# Mutating a minibinder against lumazine synthase

The binder covers the exposed face of one helix and two nearby loops on 6,7-dimethyl-8-ribityllumazine synthase, a riboflavin biosynthesis enzyme from Actinomycetota. All structures and binding outcomes here are computational estimates, and none has been measured.

Target sequence: MSNQRIPEIKIGKIKKSTRIAVITAIWNQDLTDHMLNQCNLTLADHGIKPTSIRVSGSFELIAAAKAAINKKFDAVIALGVVLKGETPHFDYVCQAVTNGLTQIAAETGKPIGFGVLTCDNHAQAKARAGFPGSIEDKGRDTAMAVLNSLIEHKKLG

Starting binder, 89 residues: DDLSVEELEEAIRRLRRFKSQLPNADYEEEYKYVKSLVKRTNDPLIIYYARQILLLIFMEGGPKAAEEIRKYLDILIELVEKYLREKAQ

The two are predicted to dock like this:
Amino acid sequence: MSNQRIPEIKIGKIKKSTRIAVITAIWNQDLTDHMLNQCNLTLADHGIKPTSIRVSGSFELIAAAKAAINKKFDAVIALGVVLKGETPHFDYVCQAVTNGLTQIAAETGKPIGFGVLTCDNHAQAKARAGFPGSIEDKGRDTAMAVLNSLIEHKKLG
Amino acid sequence: DDLSVEELEEAIRRLRRFKSQLPNADYEEEYKYVKSLVKRTNDPLIIYYARQILLLIFMEGGPKAAEEIRKYLDILIELVEKYLREKAQ
């Protein structure tokens, strides 16, 4: 099942000192670099400079997200691309990444942005990576969702 | 509203001046100007490339970003010139 597109929402103010880790896979770098750029644009619009690191592929996002949470980051944005034609055991990798990041979010209560495109091919992923004319902007939308969660979670306490 | 022919001509002059001053441009003043350009235009490509310049100033600043800013300025100037030509017809 594909995820619903995050609706356009107006986000409140976020503290500039908020610590967000952005973890970006190197695999499919032409796409993930652009997703990172779109993510960074969104964070900059809200005055946030993230801590950014690179990992080899989408599977490696799981351990890096946990490491960031252990280092007391307020949130994590994980960016990756998994292509069916280029990824041996495609379904296995997609399930592992989704389950691993979901478990970290559930266990910690901290926002974990699932910015992972899982597509049949490069063209489908490119159409969702936020290039001019794209049908979706995964990097932007994931960053927006994380920013909104950070603001709304403060209302709980 | 959209930019007038006169405003587009001024944008081109301002962007070329910004480019000519790299790496020693007044990045605070140029940030404000480029941000105002984003607010005043409807062209998605102009907006996209203008925002790349804003991002570089915000994240990297200073002379380190100047060569990347120059590359985006070249593209942005061409896009504004194209838009001006189409509007002036």

Each design mutates the baseline, the best binder so far. Mutated residues always belong to the binder, whose third helix makes the initial contacts.

## Design 1

The mutations are Val5 to Asp, Glu28 to Tyr, Arg51 to Ile and Met59 to Asn. Val5 and Glu28 have no steady target contact. Arg51 lies against target Leu41 and forms a salt bridge with Asp45, while Met59 rests on target Asn40, Lys49 and Pro50.

Relative to the baseline, predicted binding deteriorates, and no reliable pose emerges. Losing the salt bridge or methionine's packing could contribute, but the effects cannot be separated.

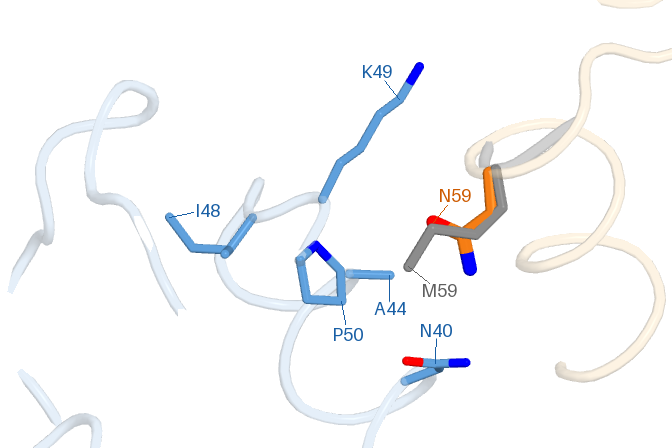
Met59 to Asn near target Asn40, Lys49 and Pro50, with the old side chain gray, the new one orange and target residues blue. These views use one predicted model apiece and draw its polar contacts as dashes; a bond that most other predictions lack is treated as absent in the text.

## Design 2

This design changes Arg51 to Gly and Phe58 to Tyr. Arg51 pairs with target Asp45, and Phe58 packs against target Ala44, Gly47, Ile48 and Lys49.

The prediction is that binding goes down. The binder has no dependable placement, possibly because nothing makes up for the arginine's contacts.

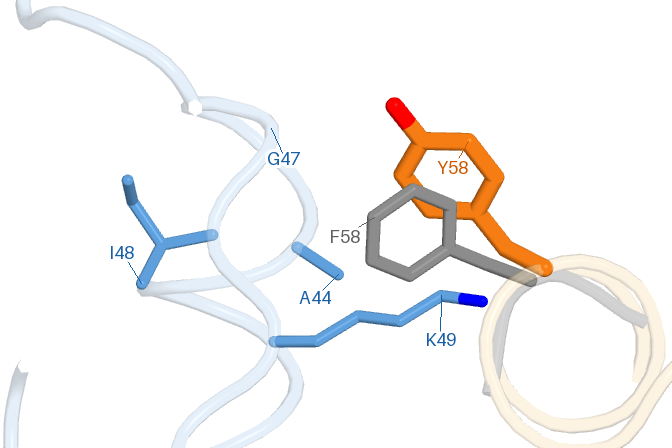
Phe58 to Tyr beside target Ala44, Gly47, Ile48 and Lys49.

## Design 3

The mutations are Leu45 to Met, Tyr48 to Arg, Leu55 to Ile and Met59 to Glu. On the target, Leu45 touches Pro132, Tyr48 touches His34 and Pro132, Leu55 touches Asn40 and Leu41, and Met59 touches Asn40, Lys49 and Pro50.

Against the baseline, modelled binding is weaker, and the pose is uncertain. Charged side chains may be poor substitutes for the tyrosine and methionine packing.

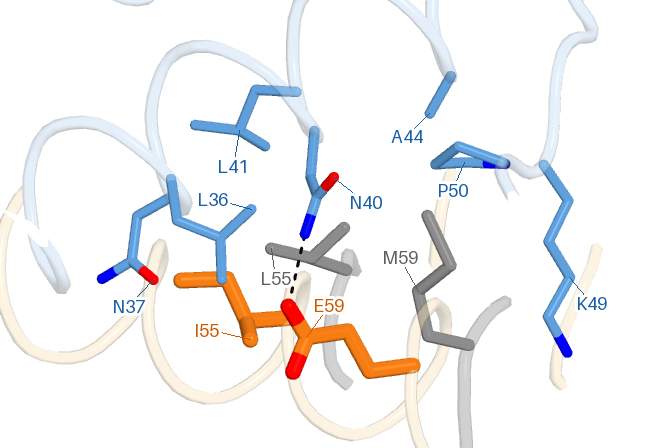
Met59 to Glu and Leu55 to Ile near target Asn40, Leu41, Lys49 and Pro50.

## Design 4

This design combines Pro44 to Glu, Arg51 to Gly, Gln52 to His and Leu55 to Gly. Pro44 has no steady contact, and Arg51 engages target Leu41 and Asp45. Gln52 hydrogen-bonds to target Asn37, and Leu55 covers target Asn40 and Leu41.

With these mutations, the baseline is predicted to be far outperformed, so all four carry forward.

The binder shifts position. Glu44 meets target Pro132 and hydrogen-bonds to the Gly133 backbone. Gly51's backbone hydrogen-bonds to target Asn37. His52 packs against target His34 and Asn37 and hydrogen-bonds to His34, while Gly55 only grazes target Asn37 and Leu41. Binder Lys35 takes over the salt bridge to target Asp45, Tyr48 gains target Phe131, and Phe58 loses target Gly47 and Ile48.

The glycines plausibly let the helices approach closely, although no single mutation can take the credit.

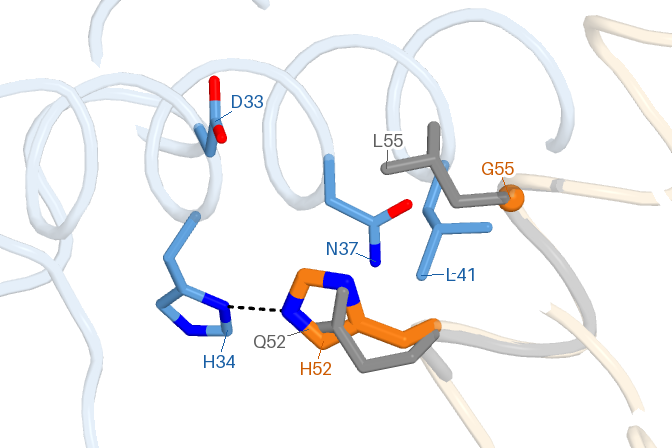
Gln52 to His and Leu55 to Gly near target His34, Asn37 and Leu41.

## Design 5

The only mutation is His52 to Gln. The histidine contacts target His34 and Asn37, hydrogen-bonding to the former.

The binder likely ranks far below the baseline, and it loses its defined pose. Glutamine can also hydrogen-bond, so the shape and packing of the histidine ring probably matter.

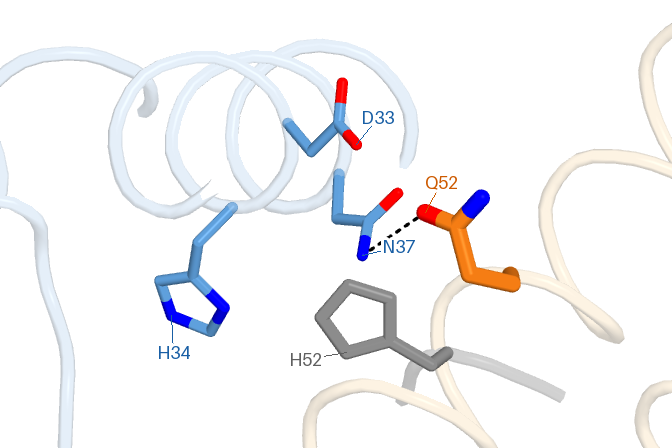
His52 to Gln beside target Asp33, His34 and Asn37.

## Design 6

This design changes Phe58 to Tyr. The phenylalanine now rests on target Ala44 and Lys49.

Computed binding improves, and Tyr58 joins the baseline. It keeps those contacts, packs against target Ile48 and hydrogen-bonds to that residue's backbone, probably through the added hydroxyl. Design 2 carries the same mutation and ranks below its own baseline, so the benefit may depend on the shifted pose.

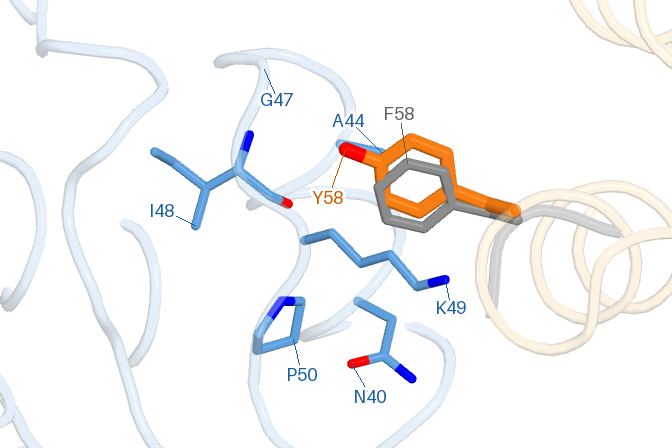
Phe58 to Tyr near target Ala44, Ile48 and Lys49.

## Design 7

The mutations are Asp1 to Ser, at the binder's N terminus, and Leu84 to Arg, in its fourth helix. Neither original residue steadily touches the target.

The prediction is that binding goes up, and both are retained. The new residues make no steady contact either, so the interface does not explain the gain.

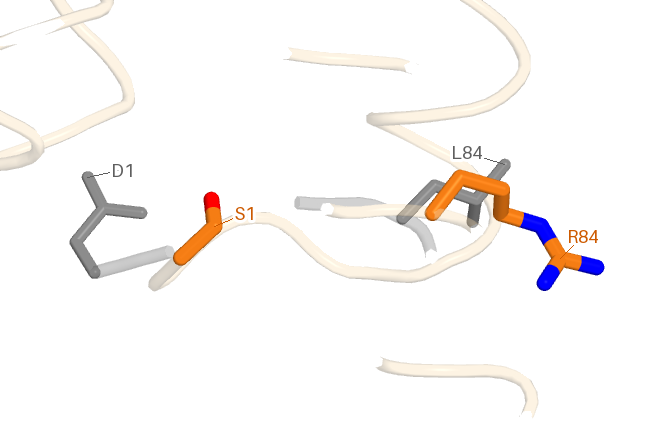
Asp1 to Ser and Leu84 to Arg, with no target residue close enough to draw.

## Design 8

This design introduces Glu44 to Asp, Leu45 to Phe, Tyr48 to Asp and Tyr58 to Pro. Glu44, Leu45 and Tyr48 surround target Pro132, and Tyr58 binds around target Ile48.

Compared with the baseline, expected binding is much weaker, with no trustworthy pose. Both tyrosine rings are gone and proline may distort the helix, so several causes are possible.

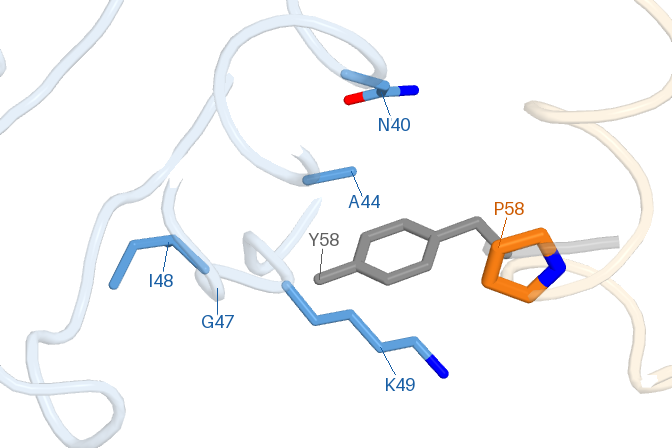
Tyr58 to Pro near target Ala44, Ile48 and Lys49.

## Design 9

The single mutation is Glu44 to Phe. The glutamate lies against target Pro132 and hydrogen-bonds to the Gly133 backbone.

The baseline is predicted to remain by far the better binder, and the variant finds no clear placement. Phenylalanine's side chain cannot accept that hydrogen bond, and its bulk may crowd the loop.

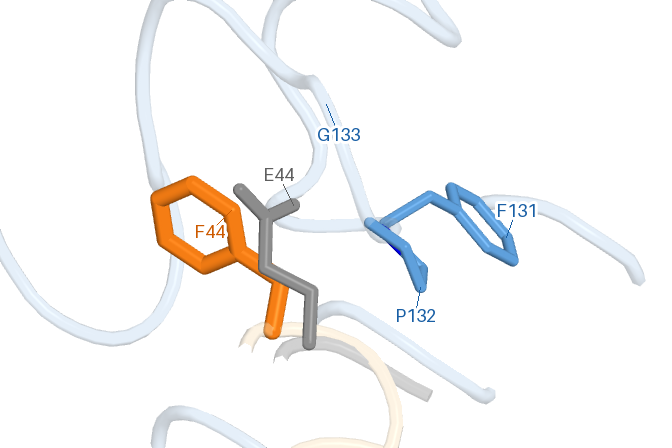
Glu44 to Phe beside target Phe131, Pro132 and Gly133.

## Design 10

The mutations are Asp43 to Lys, Gly51 to Arg, His52 to Gln and Tyr58 to Phe. Asp43 has no steady contact, while Gly51, His52 and Tyr58 hydrogen-bond to target Asn37, His34 and Ile48, respectively.

This binder likely ranks far below the baseline. The pose shifts, and Arg51, Gln52 and Phe58 resume their starting contacts, while Lys43 makes no steady one. Met59 gains packing on target Ala44 and a backbone hydrogen bond to Lys49. However, binder Lys35 loses its salt bridge and Glu44 releases the target loop, suggesting a return to the less favorable original arrangement.

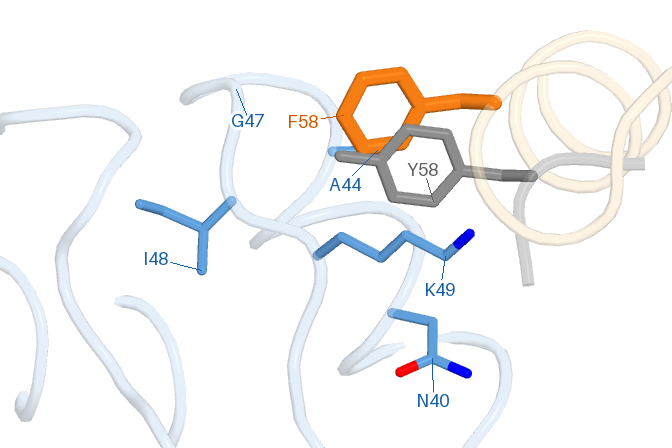
Tyr58 to Phe near target Ala44, Gly47, Ile48 and Lys49.

## Design 11

This design pairs Gly55 to Leu with Tyr58 to Phe. Gly55 skims target Asn37 and Leu41, and Tyr58 hydrogen-bonds to the target's Ile48 backbone.

Predicted binding deteriorates sharply, leaving the pose unresolved. Besides the loss of the hydroxyl, leucine may no longer fit between the helices.

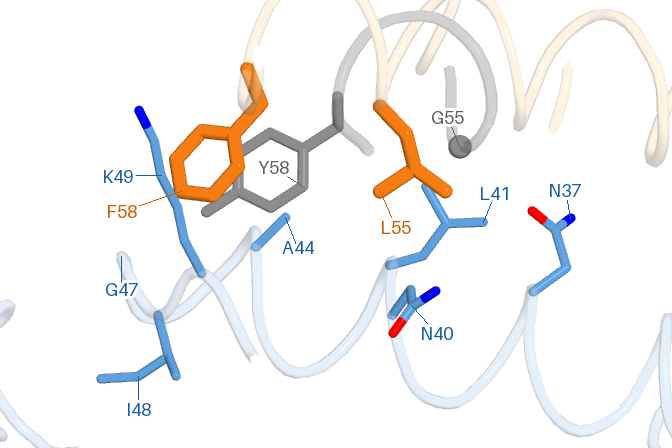
Tyr58 to Phe and Gly55 to Leu near target Asn37, Leu41 and Ile48.

## Design 12

The mutations are Lys35 to Leu, Leu45 to Tyr, Leu54 to Gln and Met59 to Gly. On the target, Lys35 pairs with Asp45, Leu45 touches Pro132, Leu54 brushes Leu41, and Met59 covers Asn40, Lys49 and Pro50.

Modelled binding is far down, and no convincing complex forms. Leucine cannot make the salt bridge and glycine cannot replace methionine's packing, so either loss might contribute.

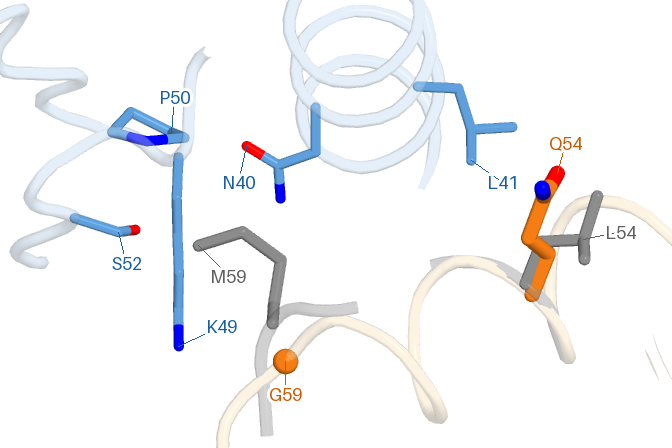
Met59 to Gly and Leu54 to Gln near target Asn40, Leu41, Lys49 and Pro50.

## Design 13

This design combines Glu44 to Pro, Gly51 to Arg, His52 to Asn and Tyr58 to Phe. The original residues hydrogen-bond to target Gly133, Asn37, His34 and Ile48, respectively.

Against the baseline, computed binding is much weaker, with no settled pose. Disturbing polar contacts along the whole helix is a likely cause.

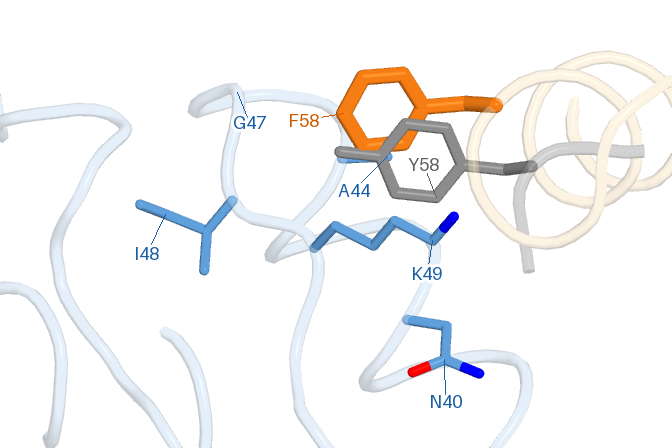
Tyr58 to Phe beside target Asn40, Ala44, Ile48 and Lys49.

## Design 14

The mutations are Tyr58 to Arg and Met59 to Ala. Together, the original residues cover target Asn40, Ala44 and the loop from Ile48 to Pro50.

The baseline is expected to stay much the better binder, and the variant cannot be placed reliably. Flexible arginine and small alanine probably cover this patch poorly.

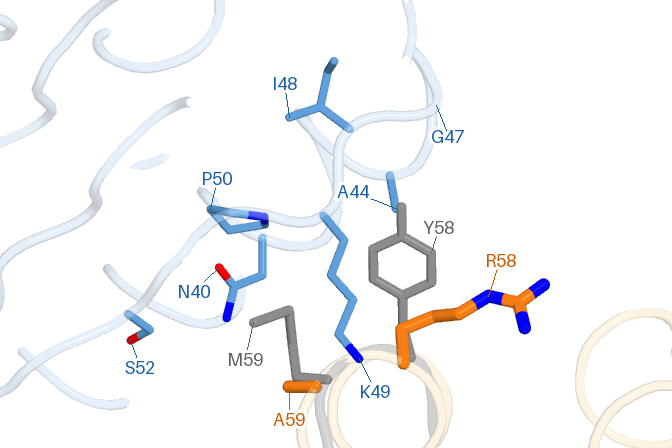
Tyr58 to Arg and Met59 to Ala near target Ala44, Ile48, Lys49 and Pro50.

## Design 15

The sole mutation is Tyr58 to Phe. The tyrosine packs against target Ala44, Ile48 and Lys49 and hydrogen-bonds to the Ile48 backbone.

The binder likely ranks below the baseline. Phe58 keeps the packing but lacks the hydrogen bond, and Met59 loses target Lys49. This supports a role for the hydroxyl. It also suggests that Leu55 contributes to the larger predicted drop in design 11.

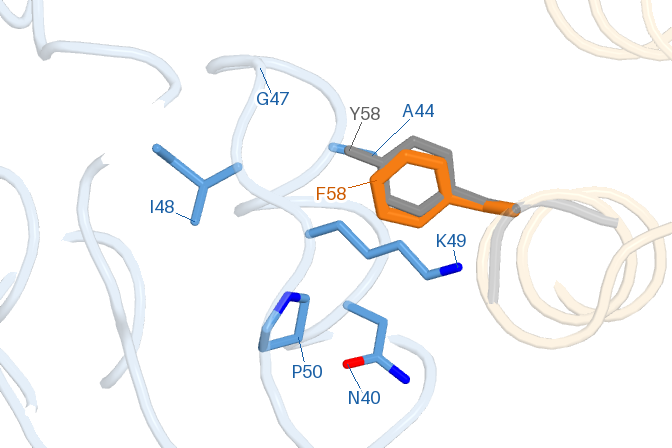
Tyr58 to Phe among target Ala44, Ile48, Lys49 and Pro50.

## The resulting binder and the target's preferences

Design 7 is the best overall, with a confidently modelled interface and far better predicted binding than the start. It carries Asp1 to Ser, Pro44 to Glu, Arg51 to Gly, Gln52 to His, Leu55 to Gly, Phe58 to Tyr and Leu84 to Arg.

Final binder: SDLSVEELEEAIRRLRRFKSQLPNADYEEEYKYVKSLVKRTNDELIIYYAGHILGLIYMEGGPKAAEEIRKYLDILIELVEKYRREKAQ

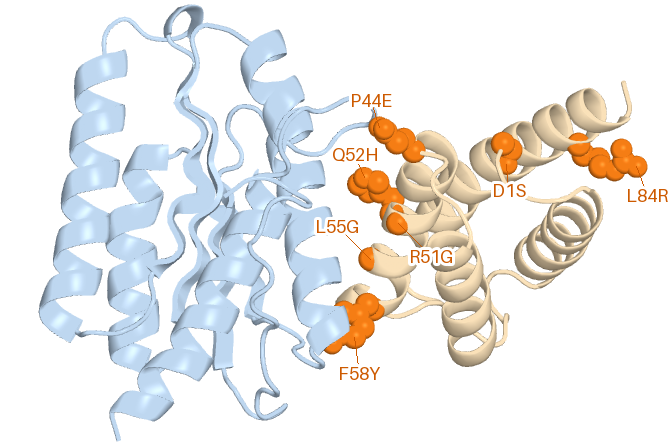
The final complex, with the target pale blue, the binder pale orange and side chains that differ from the start as orange spheres.

The predictions favor a helix anchored at both ends. At one end, binder Glu44 accepts a hydrogen bond from the target's Gly133 backbone, while nonpolar Leu45 and aromatic Tyr48 cover target Pro132. At the other, Tyr58 offers a ring and a hydroxyl to target Ile48, and Met59 supplies a long nonpolar side chain for target Asn40, Lys49 and Pro50. In between, the models favor His52 against target His34, glycines at binder positions 51 and 55, and positively charged Lys35 opposite target Asp45.

Single mutations give the firmest evidence, and their predicted effects argue against phenylalanine at binder position 44 or 58 and glutamine at 52. Combined mutations suggest, less certainly, avoiding bulk at 51 and 55, charge at 48, and small or polar residues at 59.